The binder covered a patch of β-strands, their connecting loops and a neighbouring helix on LolB, an outer-membrane lipoprotein from Gammaproteobacteria. This surface mixed exposed backbone and hydrophobic side chains with several charged residues.

Target sequence: MFRPCPSATRHLLVALACGLLAGCATTPRPGEPRLSPAGRRAAIEAVDTWEARGRIALKTAGASGQGSFTWLQTGDRTVLRVAGPFGAEAREIRWDPDRLTVLSGQGEVAVDYAGPDAAERFLEEQLGWSLPMADARRWLVGLAGLASPASETLDSTGLLASLTQDGWVVSFDEYRTEGRIALPRKLVLQSAVGRIRLVIDQWRF

Starting minibinder, 74 residues: DLEKYKDKLYDLAKQAPKLSREEVRKKFKEIMEELAKENAKNGGGGSFNFFLYFSYYIFLMLAIKKFKKKRKKQ

Folding the sequences together gives this model.
Amino acid sequence: MFRPCPSATRHLLVALACGLLAGCATTPRPGEPRLSPAGRRAAIEAVDTWEARGRIALKTAGASGQGSFTWLQTGDRTVLRVAGPFGAEAREIRWDPDRLTVLSGQGEVAVDYAGPDAAERFLEEQLGWSLPMADARRWLVGLAGLASPASETLDSTGLLASLTQDGWVVSFDEYRTEGRIALPRKLVLQSAVGRIRLVIDQWRF
Amino acid sequence: DLEKYKDKLYDLAKQAPKLSREEVRKKFKEIMEELAKENAKNGGGGSFNFFLYFSYYIFLMLAIKKFKKKRKKQ
């Protein structure tokens, strides 16, 4: 219970307290309306196209690195651009449930993978491990994935703070409201295969 | 040292039409393991940069595609 009232003079506080309590009781919200958790989920699921830009750090067995990324989502299609330090070795990766292509920095198609779970199969073949990519795109926007059970922990405002799903522990932090939707700006994904840290510098939602 | 491993990947790409997909992947991983060991000997860390690994993989895939195009033209 919170009531910031100075208790210096109690014989005048009845009339002045009404005025001070009215002034102290104003908690103007900024111009950033917040949705309920269910309303936020529905609003996110109604968005067809969104984009996240930021930085990525990866540390797994046998590999590490950091760089930048741009993640563009349109329906079930993803366009991910990744680059190493200073923009080195930029690549574009495109996938949907049935296809993955990888383009060089000059736009040449280097990889063309077809069939169900193409992105997961590609990642598994290249690294020896995979991510549940449909779940990962939901994690990025601060939602649990739909494909398996999740253990969720919420923060004091009802936003997802951490999640255990598919052998991954995902933390979400530094939410910022974009329009009507609060979106995470920091994620850490941790599993037996490694750790991925994302810092999202810009949302277009 | 980048050119040495690009030459090894180029040679792998020339052999790729005669190899299974699994064999190409195995040979690629062997080359990357050799790179990681040489990098560790030269004072690098025990693991190598993921984006460098990905760049070498893309180089290999493009080289394989180029050799497939040359055979079509001939």

All structures and outcomes were computed rather than measured, with each effect judged by comparing predicted interfaces. The binder made contact mainly through its third helix and the preceding loop. Each candidate added mutations to the parent sequence, the best binder up to that point.

## Candidate 1

Ser47 to Ala changed a loop residue lying against target Gly62 and Ala63, and Phe54 to Met replaced a ring touching target Arg91, Ile93 and Phe122. Predicted binding was essentially unchanged, and the parent sequence stayed. Ala47 kept target Ala63 and Met54 kept target Phe122, suggesting that the ring was dispensable.

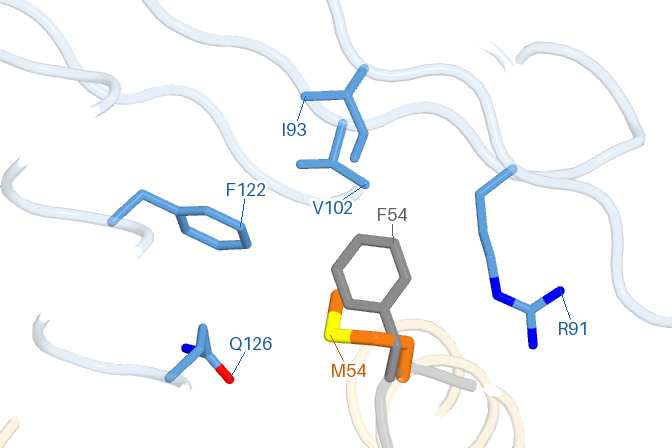
Phe54 to Met, with the old side chain gray, the new one orange, and target residues including Arg91, Ile93 and Phe122 blue. Each close-up shows one of several predicted models, with close polar atoms joined by dashes; the text counts only contacts that most of the models share.

## Candidate 2

Tyr53 to Phe and Lys65 to Ala removed groups that hydrogen-bonded to the backbone of target Gln126 and Val109, respectively. Predicted binding was reduced. The binder could not be placed reliably, perhaps because one or both bonds had helped position its helix.

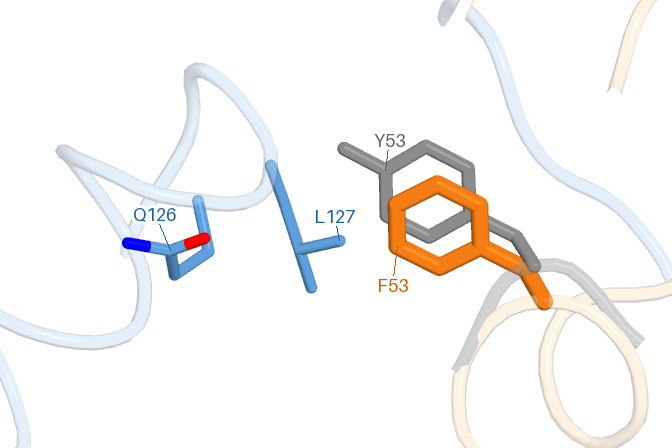
Tyr53 to Phe beside target Gln126 and Leu127.

## Candidate 3

Phe48 to Met, Asn49 to Glu and Met61 to Phe came together. Phe48 had shared a backbone hydrogen bond with target Ser64, Asn49 had grazed target Ser64 and Gly65, and Met61 had touched target Ala110 and Val111. The set was predicted to be very damaging. No dependable pose emerged to show which mutation was responsible.

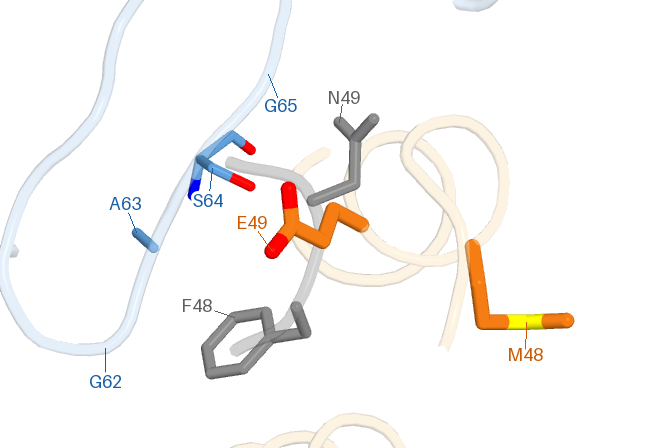
Phe48 to Met and Asn49 to Glu, overlaid on the parent pose near target Ser64 and Gly65.

## Candidate 4

Phe50 to Tyr added a hydroxyl to a ring resting on target Leu58 and Leu127, while Tyr57 to Lys replaced a ring against target Phe122 and Gln126. This candidate was predicted to bind far more weakly. Its placement was uncertain, but either mutation may have brought unwelcome polarity to hydrophobic surface.

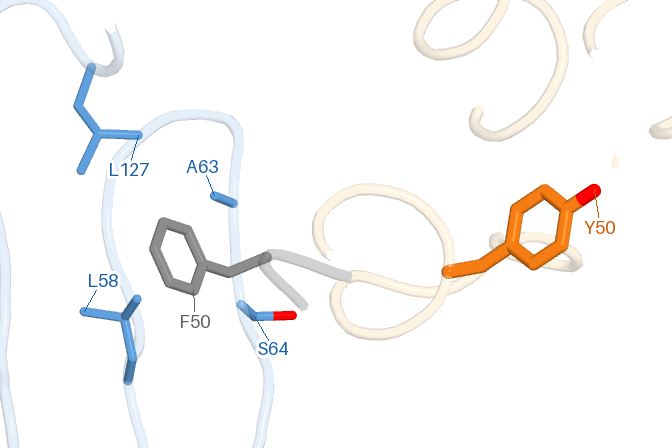
Phe50 to Tyr, superimposed on the parent pose beside target Leu58 and Leu127.

## Candidate 5

Phe51 to Met was paired with Tyr57 to Arg. Phe51 had covered target Gly65 to Gly67 and Val82 to Gly84, while Tyr57 had met target Phe122 and Gln126. Predicted binding was sharply reduced, leaving no convincing pose. Glycine-rich surface often suits a flat ring, so losing Phe51 was a plausible cause, as was the new charge.

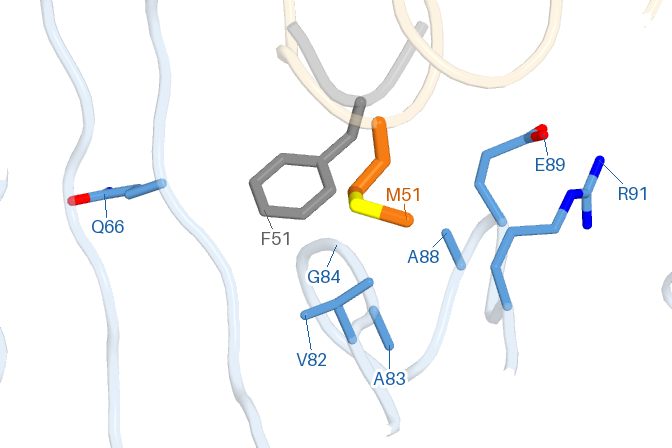
Phe51 to Met near target Gln66, Val82 and Gly84.

## Candidate 6

Phe48 to Ile altered the residue backbone-bonded to target Ser64, and Phe54 to Leu shrank the one against target Arg91, Ile93 and Phe122. Predicted binding improved, and this became the parent sequence.

Ile48 kept the backbone bond and touched target Ala63, Leu54 rested on target Arg91, and binder Lys29 gained a hydrogen bond to the backbone of target Glu125. Smaller aliphatic side chains may have let the binder settle better, though neither mutation was tested alone.

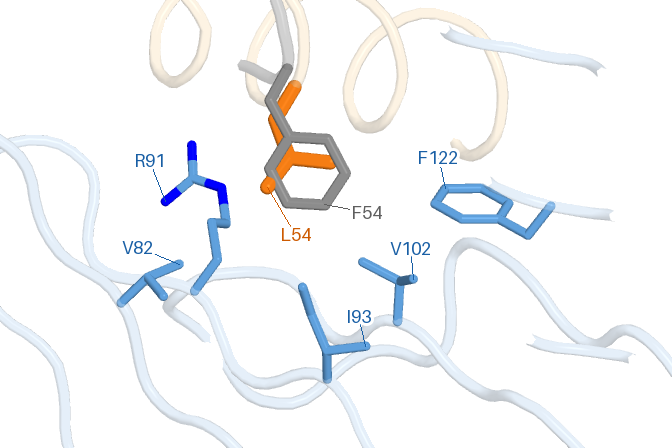
Phe54 to Leu among target Arg91, Ile93, Val102 and Phe122.

## Candidate 7

Leu54 to Ala trimmed the side chain on target Arg91, and Lys65 to Arg exchanged the donor to target Val109's backbone. The pair was predicted to be very harmful. Arg65 preserved that bond and reached target Ala110, but Ala54 made no lasting contact, and binder Lys29, Phe51 and Tyr57 lost interactions. Alanine was probably too small to support the surrounding interface.

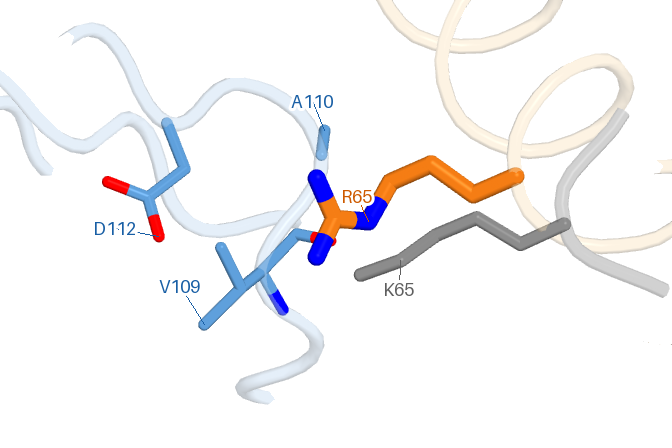
Lys65 to Arg beside target Val109, Ala110 and Asp112.

## Candidate 8

Asn49 to Val, Phe50 to Tyr and Phe51 to Gly changed consecutive residues that had, respectively, brushed target Ser64 and Gly65, contacted target Leu58 and Leu127, and covered the target's glycine-rich patch. Much weaker binding was predicted, with no trustworthy pose. Glycine removed a broad contact and could have destabilized the helix, although the other mutations may have contributed.

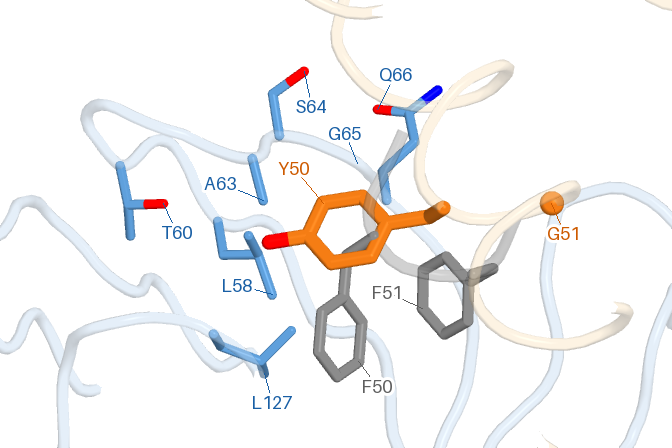
Phe51 to Gly and Phe50 to Tyr, overlaid on the parent pose near target Leu58, Gly65 and Leu127.

## Candidate 9

Arg25 to Gln changed a second-helix residue in glancing contact with target Glu125, and Phe51 to Tyr extended the ring over target Gly67 and Val82. Together they were predicted to be highly damaging. The binder's position was unresolved; the hydroxyl may have lacked room, or the lost charge may have mattered.

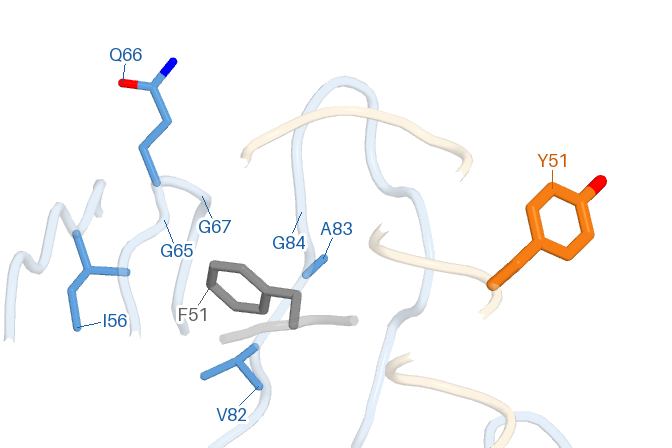
Phe51 to Tyr, placed on the parent pose against target Ile56, Gly67 and Val82.

## Candidate 10

Lys29 to Leu removed the donor to target Glu125's backbone, and Tyr57 to Asn replaced a ring touching target Val111, Phe122 and Gln126. The candidate was predicted to bind more weakly. Leu29 disengaged, Asn57 held only target Gln126, and binder Ile58 and Met61 lost target Ala110. Asn57 still made a hydrogen bond, which apparently could not offset these losses.

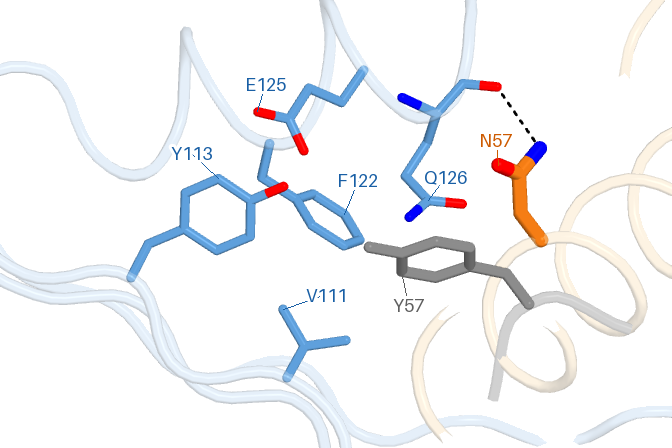
Tyr57 to Asn near target Val111, Phe122 and Gln126.

## Candidate 11

Leu52 to Ile changed a residue without a persistent target partner, and Ile58 to Thr changed one against target Arg91, Val102, Ser104 and Ala110. The mutations were predicted to be advantageous, and both were carried forward.

Thr58 hydrogen-bonded to target Arg91 while still touching target Val102 and Ala110, and Ile52 skimmed target Glu89. Binder Leu54 gained target Ile93 and Val102, although Lys29 lost its bond. Threonine, offering both a hydroxyl and a methyl, plausibly suited this partly charged, partly hydrophobic spot.

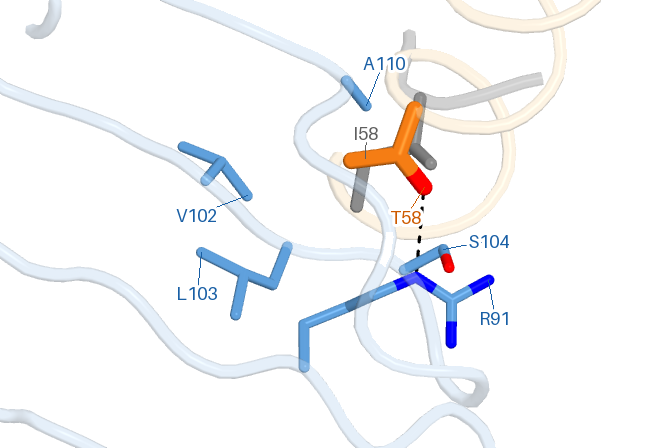
Ile58 to Thr beside target Arg91, Val102 and Ala110.

## Candidate 12

Ile48 to Met, Tyr57 to Leu and Ala63 to Leu were combined. Ile48 had bonded to target Ser64 through its backbone, Tyr57 had touched target Val111 and Phe122 and hydrogen-bonded to target Gln126, and binder Ala63 had made no consistent contact. The candidate was predicted to bind more tightly and became the parent sequence.

Met48 kept the backbone bond, Leu57 retained tyrosine's packing partners without its hydrogen bond, and Leu63 stayed off the interface. Binder Lys29 regained target Glu125, while Met61 lost target Val111. Hydrophobic packing thus seemed more important than hydrogen bonding at position 57, although no single mutation could be credited.

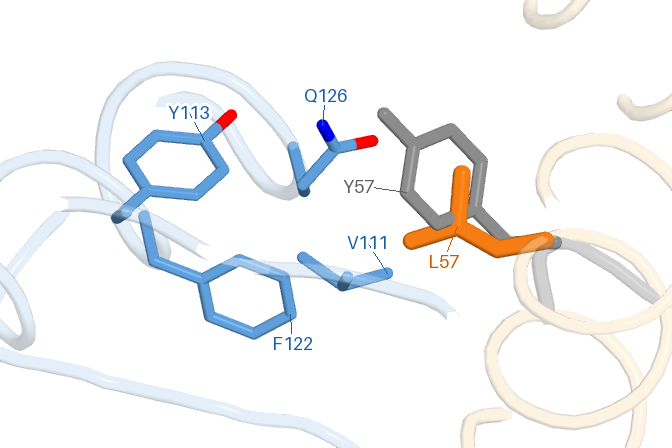
Tyr57 to Leu among target Val111, Phe122 and Gln126.

## Candidate 13

Phe50 to Glu, Leu54 to Tyr and Ser55 to Ala altered the middle of the interface. Phe50 had contacted target Leu58, Ala63 and Leu127; Leu54, target Arg91, Ile93 and Val102; and Ser55 had hydrogen-bonded to target Glu89 and Arg91. Predicted binding was greatly reduced, and no reliable arrangement appeared. A buried charge, crowding and lost hydrogen bonds were all possible causes.

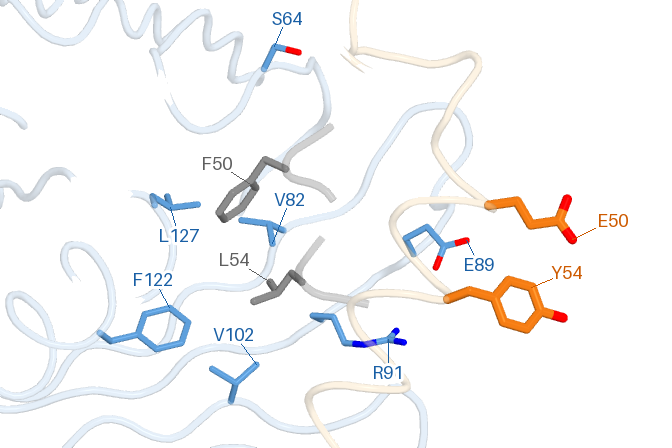
Leu54 to Tyr and Phe50 to Glu, overlaid on the parent pose near target Arg91, Val102 and Leu127.

## Candidate 14

Ser47 to Ile removed a hydroxyl bonded to target Ser64, and Met61 to His replaced a side chain on target Ala110. This was predicted to be severely harmful. Ile47 lay against target Gln126 and Leu127 instead, His61 found no stable partner, and binder Arg25 and Lys29 lost their links to target Glu125. The hydrophobic loop residue may have drawn the binder out of register.

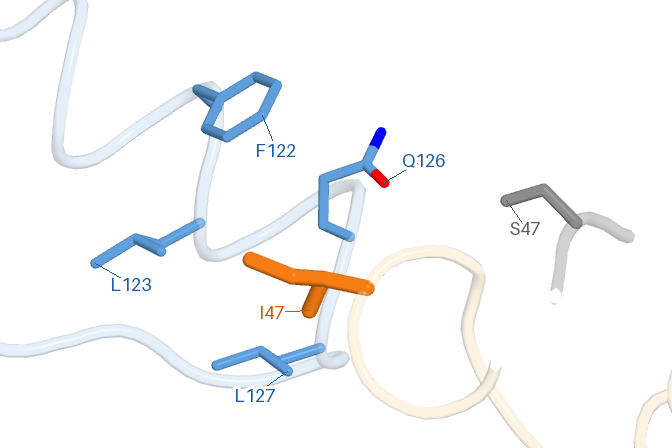
Ser47 to Ile near target Gln126 and Leu127, with the parent binder superimposed on the new pose.

## Candidate 15

Val24 to Gln, at a position without regular target contact, accompanied Ser47 to Ile and Ser55 to Gly. Ser47 had bonded to target Ser64, and Ser55 to target Glu89 and Arg91. Far weaker binding was predicted. The pose was uncertain, possibly reflecting the missing hydroxyls or a helix loosened by glycine.

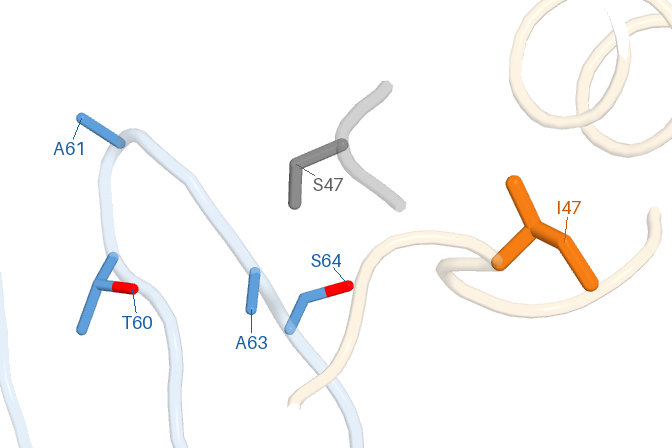
Ser47 to Ile, placed on the parent pose near target Ala63 and Ser64.

## Candidate 16

Met48 to Thr and Phe50 to Tyr changed the residues backbone-bonded to target Ser64, while Leu57 to Gly removed the side chain against target Val111, Phe122 and Gln126. The combination was predicted to be strongly damaging. The binder adopted a different pose, with Thr48 at target Gln126, Tyr50 against target Arg91, Val102, Val111 and Phe122, and Gly57 grazing target Pro85 and Phe86. Tyrosine may have fitted the original site poorly and moved toward the surface leucine had vacated.

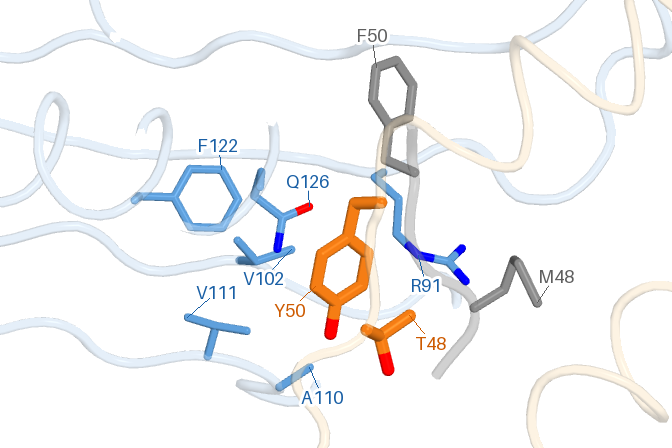
Phe50 to Tyr and Met48 to Thr near target Arg91, Phe122 and Gln126, with the parent binder overlaid on the new pose.

## The final design

Candidate 12 was the best overall, with a confidently modelled interface and predicted binding much improved over the start. It carried Phe48 to Met, Leu52 to Ile, Phe54 to Leu, Tyr57 to Leu, Ile58 to Thr and Ala63 to Leu.

Final sequence: DLEKYKDKLYDLAKQAPKLSREEVRKKFKEIMEELAKENAKNGGGGSMNFFIYLSYLTFLMLLIKKFKKKRKKQ

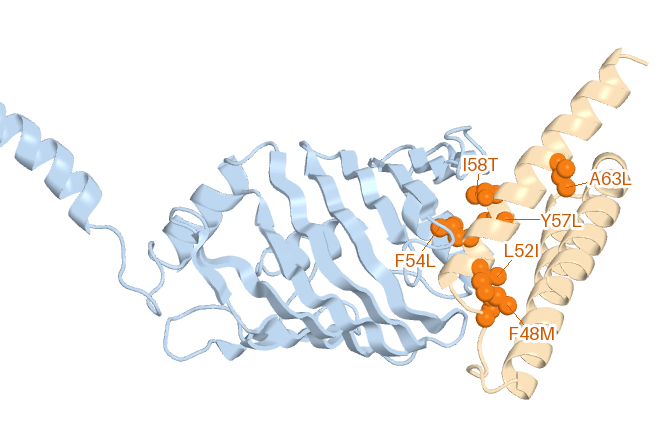
The final complex, with the target pale blue, the binder pale orange, and side chains that differ from the start as orange spheres.

## What LolB wanted from a binder

Because mutations always came in groups, these preferences remained inferences. The predictions favored phenylalanine at binder positions 50 and 51, against the target's leucines and glycine-rich patch, with the backbone of positions 48 and 50 bonded to target Ser64. Further along the helix they favored leucine at 54 and 57, threonine at 58 beside target Arg91, and retaining methionine at 61.

Around this core, the favored design had polar links: Ser47 to target Ser64, Tyr53 to target Gln126, Ser55 to target Glu89 and Arg91, and Lys65 to target Val109. Binder Arg21, Arg25 and Lys29 gathered around target Glu125.

The predictions argued against replacing either central phenylalanine, even with tyrosine. They also disfavored combinations with alanine or tyrosine at 54, a charged residue, asparagine or glycine at 57, a ring at 61, isoleucine at 47, or no hydroxyl at 53 or 55.